Antibody mutations against a Morganellaceae helix-turn-helix regulator

The starting design is an antibody Fv that sits mainly on the helices of a helix-turn-helix transcriptional regulator from Morganellaceae, with VH making most of the contacts. All structures and binding outcomes here come from computation, not measurement.

Target: MMNPSIANNSLSTSLFKTIEQVNYNDTRYILIDMKKITQLIGMTDKWVYSLIQKQAFPKPIKMGRSSRWRLSDIEQWIDGQASAD

Starting design: VH: EVQLVESGPALVKPTQTLTLTCSFSGFSENPLVDVFSWIRQPPGKALEWLALILTIGFNEYITYSSSLKTRLTISKDTSKSQVVLTMTNMDPVDTATYYCARGHLRLTTRTFYLDLWGRGTLVTVSS VL: QPVLTQPPSASGTPGQRVTISCSGSSSNIGDYAVSWYQQVPGTAPKLLIYGNDKRSSGVPDRFSGSKSATSASLAISGLQSEDEADYYCAAADYSGTFHYVFGGGTKLTVL

Folding the sequences together gives this model.
Amino acid sequence: MMNPSIANNSLSTSLFKTIEQVNYNDTRYILIDMKKITQLIGMTDKWVYSLIQKQAFPKPIKMGRSSRWRLSDIEQWIDGQASAD
Amino acid sequence: EVQLVESGPALVKPTQTLTLTCSFSGFSENPLVDVFSWIRQPPGKALEWLALILTIGFNEYITYSSSLKTRLTISKDTSKSQVVLTMTNMDPVDTATYYCARGHLRLTTRTFYLDLWGRGTLVTVSS
Amino acid sequence: QPVLTQPPSASGTPGQRVTISCSGSSSNIGDYAVSWYQQVPGTAPKLLIYGNDKRSSGVPDRFSGSKSATSASLAISGLQSEDEADYYCAAADYSGTFHYVFGGGTKLTVL
Repeated sequence: MMNPSIANNSLSTSLFKTIEQVNYNDTRYILIDMKKITQLIGMTDKWVYSLIQKQAFPKPIKMGRSSRWRLSDIEQWIDGQASAD
Repeated sequence: EVQLVESGPALVKPTQTLTLTCSFSGFSENPLVDVFSWIRQPPGKALEWLALILTIGFNEYITYSSSLKTRLTISKDTSKSQVVLTMTNMDPVDTATYYCARGHLRLTTRTFYLDLWGRGTLVTVSS
Repeated sequence: QPVLTQPPSASGTPGQRVTISCSGSSSNIGDYAVSWYQQVPGTAPKLLIYGNDKRSSGVPDRFSGSKSATSASLAISGLQSEDEADYYCAAADYSGTFHYVFGGGTKLTVL
């Protein structure tokens, strides 16, 4: 049984570590899967798939039976979800 | 229009815990991403960043000033439209105006900034 | 010492151009965009510049920002008496943990 505060600390360090790991300046070549997307944005895969069906999410790159996304496309999408003002 | 209002005690005694509340309003929708931060400024001195809380979906990402991290806790209660800062073991050197601010993070351009500031609240720590 | 270094003061006469420097490191200004804040005495800080060179809404075009390597500069052309204020640079910093850093501030006097 997980302590909620332990889980929250893991998620907060995960995002900032992801920012650090992409200091290579070219996230166009880093591919991530749905599991990583849901970890980054704190939403379920069902929620993300509903956006894909509405054409409101970056289109995946099909790699056989699996889907991948460019990290740069996900970053751009996240930036577009922030408050406009 | 987003508005931020800080509230809390104007006077605290040494060793007490300070609790400050930032009430935010004017959001036209529930954004997937938001950022709130606390900053303080002792009288006549420079701005000092204290903490931020970044929300993406149901994830919260929190970071603190390294020199003060053992004394600080930031939290957000979306149902109350509040961001709360606590600071333990107050000392007269902690006398300052405390500001709440709304921020933005842009991952693609590695940009973080605070575009809306509350008016601030002066907290005096007595001797 | 502040992580970001600014001159403690600057001055100019009305109509002149003044610049305020901000010196940082690879972990902050080198990797992250710079913002500038104006604080008129007795008031809360106000965002002037974000993203190195982008003006916040309502900021006159005589304010401009730039960045080169680990340093940044705020320029104010056509100096006016109401520009007398404190100016702070700021940027994110990742040197172990992600955090935000301010410069020590520059008091601008309009002579």

Numbering runs sequentially along each chain. Binder residues are marked VH or VL, and unmarked residues are the target's. CDR-H1 covers Trp47, Trp77 and Gln81, CDR-H2 follows Gln39 to Met43, and CDR-H3 lies along Glu75 to Asp79. CDR-L3 meets Phe16 and Glu20.

What do VH R102K, VH L107E and VL Y94P do together? VH Arg102 grazes Ser83 and Asp85, and VL Tyr94 rests on Glu20. VH Leu107 packs against Ile19, Glu75 and Ile78, its backbone hydrogen-bonding to Asp79.

Result: The combination is predicted to be very harmful, and no reliable pose emerges. Glutamate probably suits this greasy, acid-flanked patch poorly, though the other mutations may contribute.

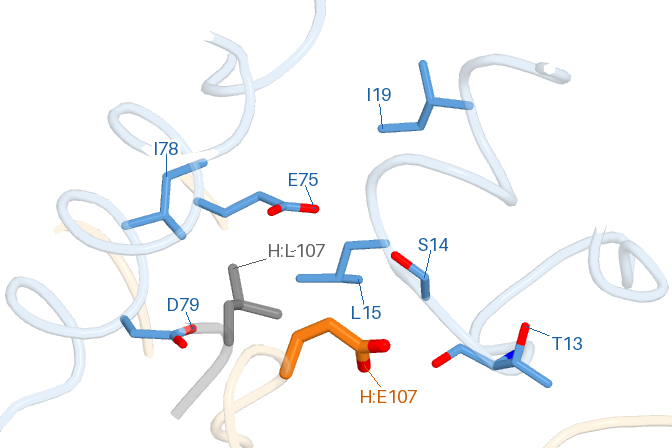
VH L107E near Ile19, Glu75 and Ile78, with the old side chain gray, the new one orange and target residues blue. Here and below, any dashes link polar atoms that lie close in one sampled model; the text counts only contacts that most of the models share.

How do VH H104I, R106K and L107G fare? VH His104 touches Ser83, VH Arg106 touches Asp79, and VH Leu107 lies between Ile19 and Ile78.

Result: This is expected to be a weaker binder. The pose shifts, VH Ile104 meets Ala84, and VH Lys106 bonds to the Asp79 backbone. VH Gly107 keeps its backbone bond but has no side chain to pack, a plausible cause.

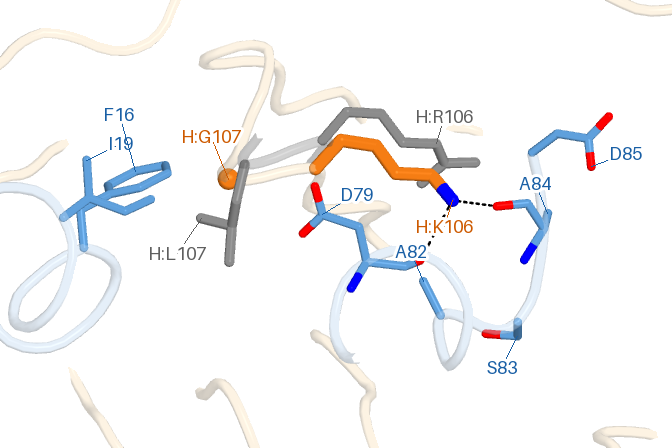
VH L107G and R106K near Ile19, Asp79 and Ala82.

What about VL Y94T alone, where the tyrosine leans on Glu20?

Result: It is predicted to be harmless. Threonine also reaches Glu20, so the ring seems dispensable.

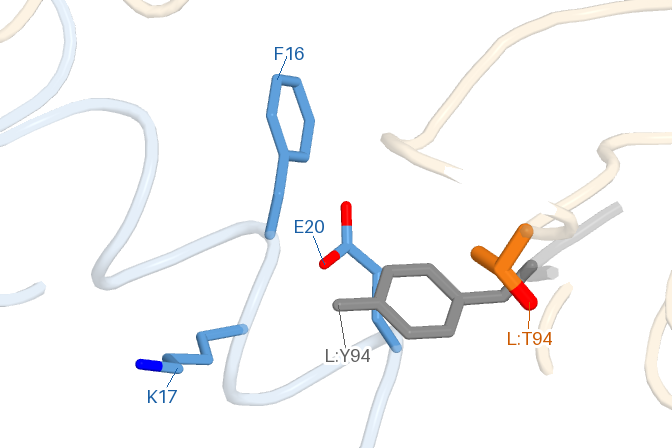
VL Y94T near Phe16, Lys17 and Glu20.

What happens when VH L107F replaces the leucine against Ile19, Glu75 and Ile78?

Result: Predicted binding is about the same. Phenylalanine keeps those contacts and adds Leu15, suggesting that either large hydrophobic residue serves.

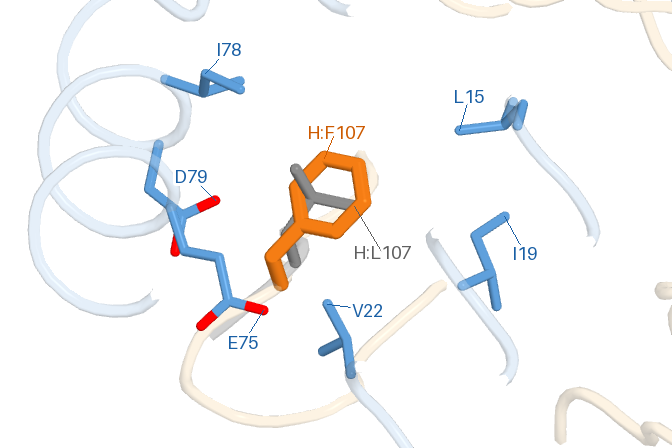
VH L107F near Leu15, Ile19 and Ile78.

What does VH T108M change? The threonine touches Glu75 and Gln76 and bonds to Asp79 through both side chain and backbone.

Result: The mutation is computed to be neutral. Methionine gives up the side-chain bond but reaches Ser72, perhaps an even trade.

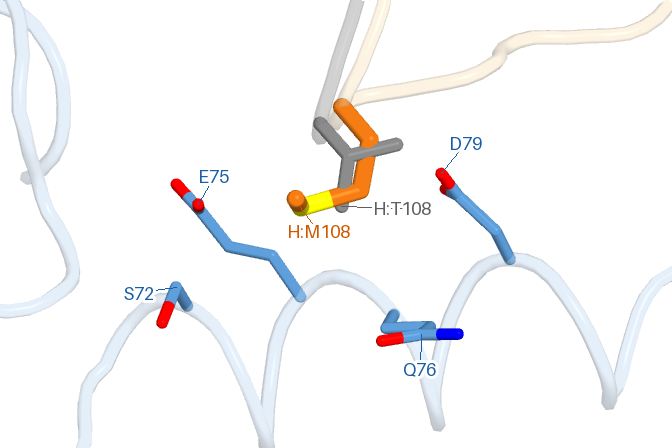
VH T108M near Ser72, Gln76 and Asp79.

How does VH R106V affect binding, with the arginine lying against Asp79?

Result: It too is predicted to be harmless. Valine only brushes Asp79, so the positive charge apparently adds little.

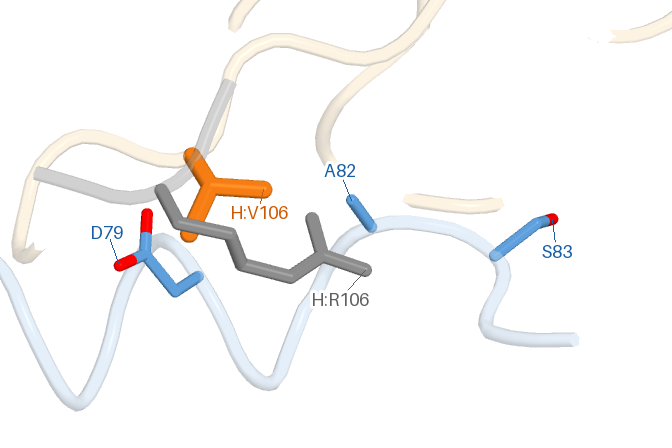
VH R106V near Asp79, Ala82 and Ser83.

What follows from VH L32Y, VH V33I and VL Y94L? VH Leu32 contacts Met43, Trp47, Trp77 and Gln81, VH Val33 contacts Gln81 and Ala82, and VL Tyr94 meets Glu20.

Result: No clear change is predicted. VH Tyr32 bonds to the Ile41 backbone but leaves Trp47, VH Ile33 trades Gln81 for Ile78, and VL Leu94 retains Glu20. VH Gly57 loses its backbone bond to Ile41, so gains and losses may cancel.

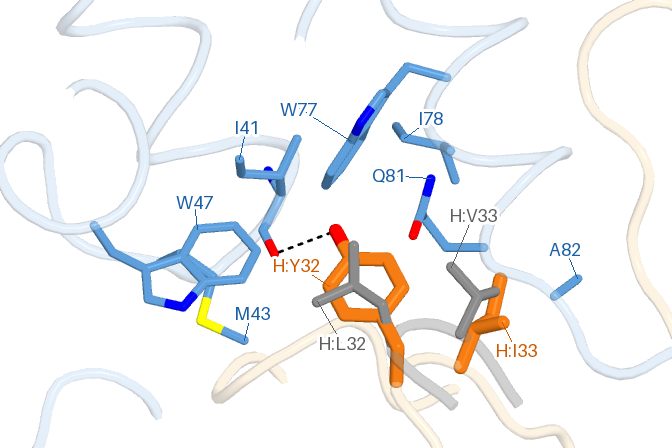
VH L32Y and V33I near Ile41, Trp77 and Ile78.

Does VL Y32F matter, where the tyrosine grazes Ile19?

Result: It is computed to be neutral. Phenylalanine skims Glu20 instead, and the hydroxyl seems unimportant at this fringe.

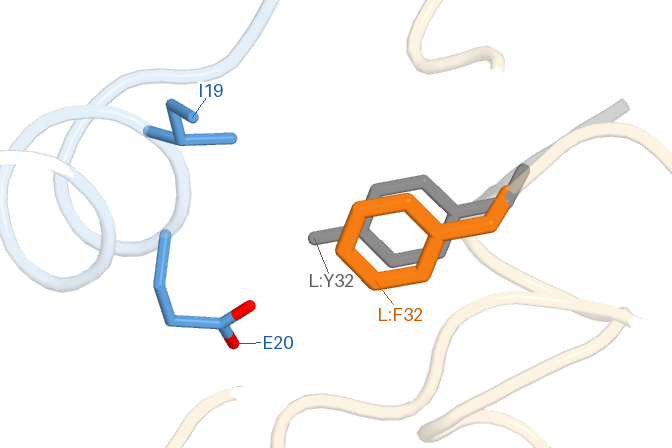
VL Y32F near Ile19 and Glu20.

What comes of VH G57V, at the glycine whose backbone bonds to Ile41?

Result: Binding is expected to stay level. Valine loses that bond and packs against Ile41, Met43, Trp47 and Trp77, while VH Leu32 relinquishes the last three. One hydrophobic group appears simply to displace another.

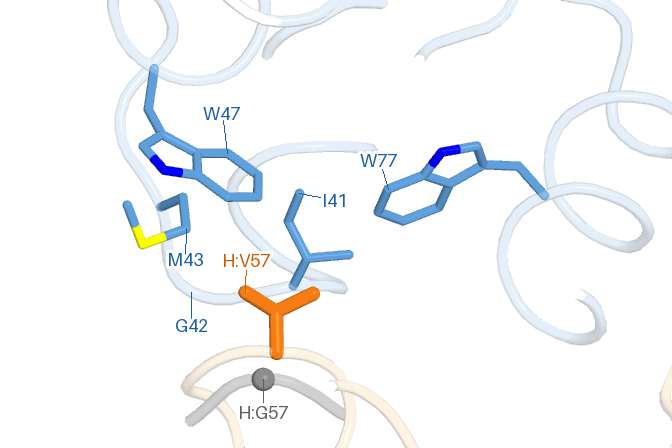
VH G57V near Ile41, Met43, Trp47 and Trp77.

How do VH L54D, Y61F and L107R fare? VH Leu54 brushes Leu15, VH Tyr61 covers Leu11, Ser12, Leu15 and Phe16, and VH Leu107 contacts Ile19, Glu75 and Ile78.

Result: They are predicted to weaken binding severely, leaving no dependable pose. Placing two charges against hydrophobic surface is a likely reason, though no mutation is isolated.

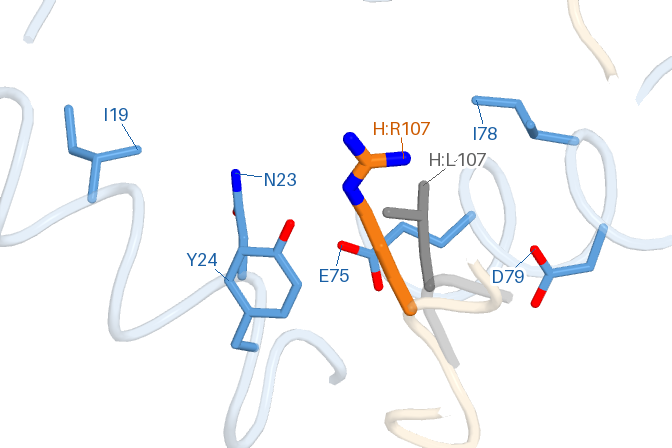
VH L107R near Ile19, Glu75 and Ile78.

What about VH P31Y, L32I, E60Q and T108N? VH Pro31 skims Gln81 and Ser83, and VH Glu60 skims Asn8. VH Leu32 lies against Met43 and both tryptophans, while VH Thr108 touches Glu75, Gln76 and Asp79.

Result: The set is computed to be unfavorable. VH Tyr31 packs along Gln81 to Ser83, and VH Gln60 stays peripheral. VH Ile32 loses Met43, while VH Asn108 loses Glu75 and the side-chain bond to Asp79. Thinner packing at these two positions may be responsible.

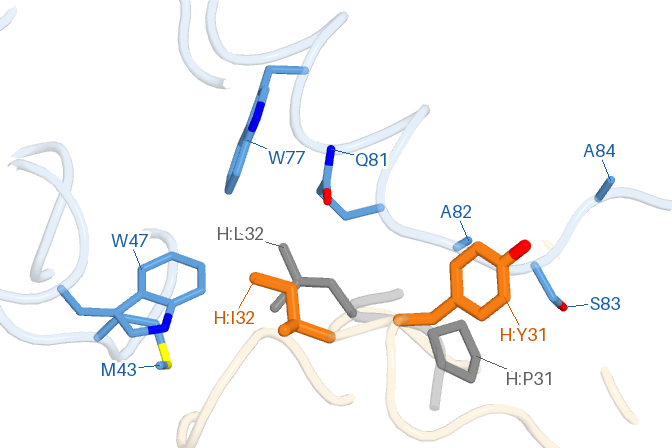
VH L32I and P31Y near Met43, Trp77 and Gln81.

What do VH L105K, VH L107A, VH R110E and VL Y32N do? VH Leu105 and VL Tyr32 graze Asp79 and Ile19, respectively. VH Leu107 packs between Ile19 and Ile78, and VH Arg110 touches Asn23 and bonds to the Val22 backbone.

Result: A much weaker binder is expected, with no trustworthy pose. Alanine probably underfills the hydrophobic patch, and the charge reversal near an acidic helix may add to the cost.

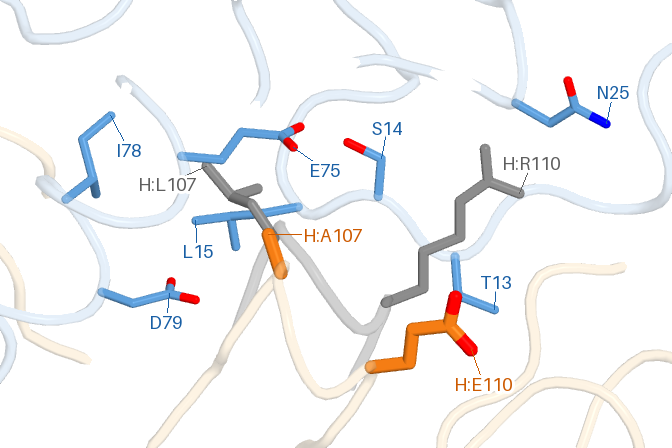
VH L107A and R110E near Leu15, Glu75 and Ile78.

How do VH L32F, VH T108M, VL D31S and VL Y94T combine? VH Leu32 contacts Met43, Trp47, Trp77 and Gln81, and VH Thr108 contacts Glu75, Gln76 and Asp79. VL Asp31 has no stable contact, and VL Tyr94 meets Glu20.

Result: They are predicted to strengthen binding, and all four carry forward as the best design so far. VH Phe32 keeps the leucine's partners and adds Ile41, and VH Met108 reaches Ser72, although VH Gly57 loses its bond to Ile41. VH T108M and VL Y94T are each neutral alone, so fuller aromatic packing is a plausible explanation, but VL D31S or the combination could matter.

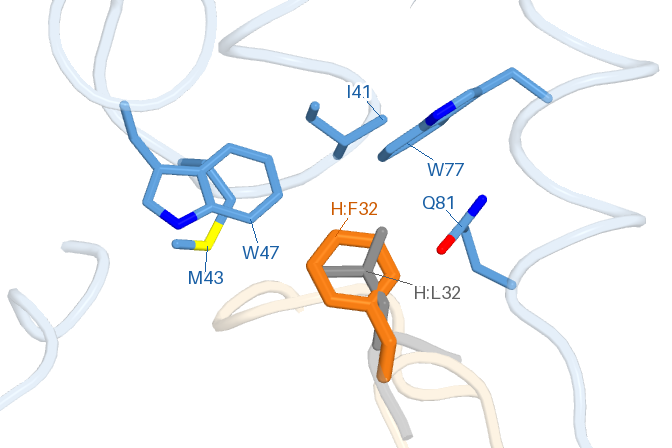
VH L32F near Ile41, Met43, Trp47 and Trp77.

What happens on adding VH I56L, VH F58R and VL Y32F? VH Ile56 touches Ile41, VH Phe58 touches Met43 and pairs backbones with Gly42, and VL Tyr32 grazes Ile19.

Result: The trio is computed to be favorable and joins the best design so far. VH Leu56 spans Leu40, Ile41 and Ile78, VH Arg58 pairs backbones with Ile41 and lies over Gly42 and Met43, and VL Phe32 settles on Ile19. Broader hydrophobic contact may explain the gain, though credit cannot be divided.

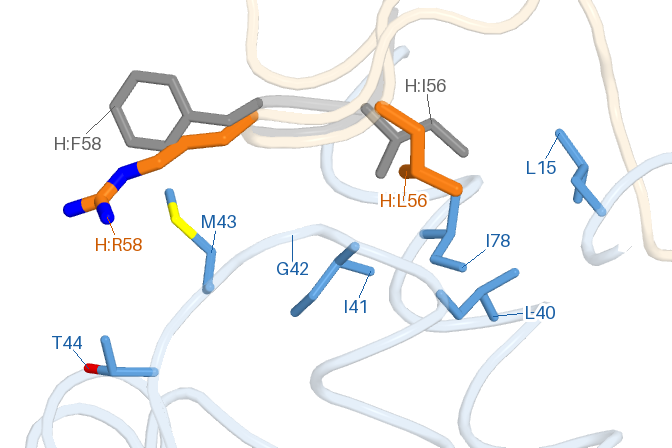
VH F58R and I56L near Leu40, Ile41, Met43 and Ile78.

What does VH S28P do, at a serine with no lasting target contact?

Result: It is predicted to be helpful and is kept. Proline makes no steady contact either, but VL Ser31 and VL Thr94 gain hydrogen bonds to Asn23, and VH Leu54 regains Phe16, while VH Arg110 releases Val22. Local contacts do not explain the gain, though proline may stiffen CDR-H1.

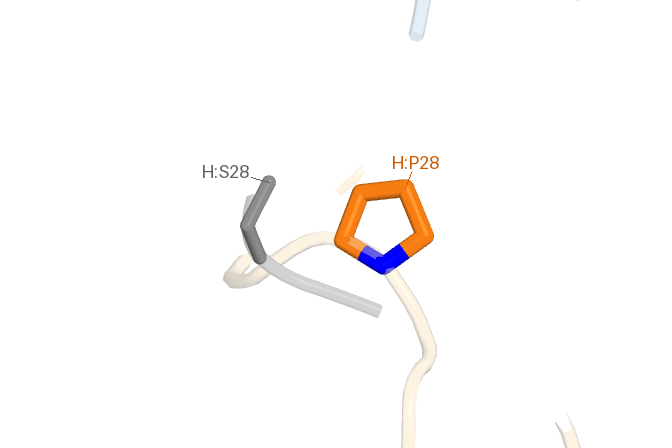
VH S28P, with no target residue near enough to draw.

How do VH N59M, VH R106Q, VH M108H and VL T97Y fare? VH Asn59 bonds to the Gln39 and Leu40 backbones, and VH Arg106 touches Asp79. VH Met108 covers Ser72, Glu75 and Gln76, and VL Thr97 brushes Glu20.

Result: Compared with the best design so far, they are predicted to be very harmful. VH Met59 meets Ile41 and Gly42 without the hydrogen bonds, and VH Tyr61 loses one to Thr13. VH His108 gains a bond to Asp79 but leaves Ser72 and Glu75, while VH Gln106 and VL Tyr97 make only glancing contact. The lost bonds and packing probably share the blame.

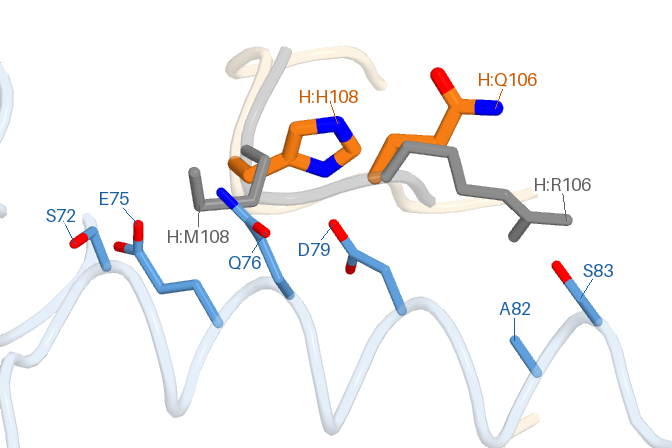
VH M108H and R106Q near Ser72, Glu75, Gln76 and Asp79.

The best design overall carries VH S28P, L32F, I56L, F58R and T108M with VL D31S, Y32F and Y94T. It is expected to be a much stronger binder than the start, and its interface is modelled with confidence.

Final design: VH: EVQLVESGPALVKPTQTLTLTCSFSGFPENPFVDVFSWIRQPPGKALEWLALILTLGRNEYITYSSSLKTRLTISKDTSKSQVVLTMTNMDPVDTATYYCARGHLRLMTRTFYLDLWGRGTLVTVSS VL: QPVLTQPPSASGTPGQRVTISCSGSSSNIGSFAVSWYQQVPGTAPKLLIYGNDKRSSGVPDRFSGSKSATSASLAISGLQSEDEADYYCAAADTSGTFHYVFGGGTKLTVL

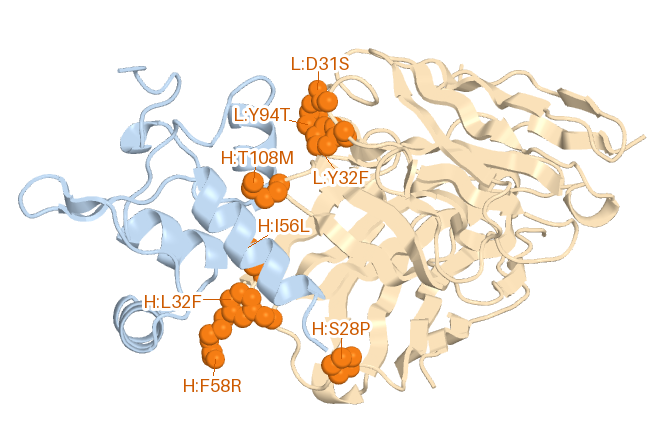
The whole final complex, with the target pale blue, the binder pale orange and side chains that differ from the start as orange spheres.

The predictions favor hydrophobic side chains on the target's greasy patches: leucine or phenylalanine at VH 107 against Leu15, Ile19 and Ile78, phenylalanine at VH 32 against Ile41, Trp47 and Trp77, and leucine at VH 56 against Leu40 and Ile41. VH Leu54, VH Tyr61 and VL Phe98 cover Phe16. Around these, the favored design has hydrogen bonds from VH Arg58 and VH Asn59 to the Gln39 to Ile41 backbone, from the VH 107 and 108 backbones to Asp79, and from VL to Asn23, plus a salt bridge from VH Arg110 to Glu75. Proline is favored at VH 28, while VH 106 and VL 94 tolerate smaller residues.

The predictions argue against charged or tiny residues at VH 107, charge at VH 54, and losing the polar side chain at VH 59, although each warning comes from designs with several mutations.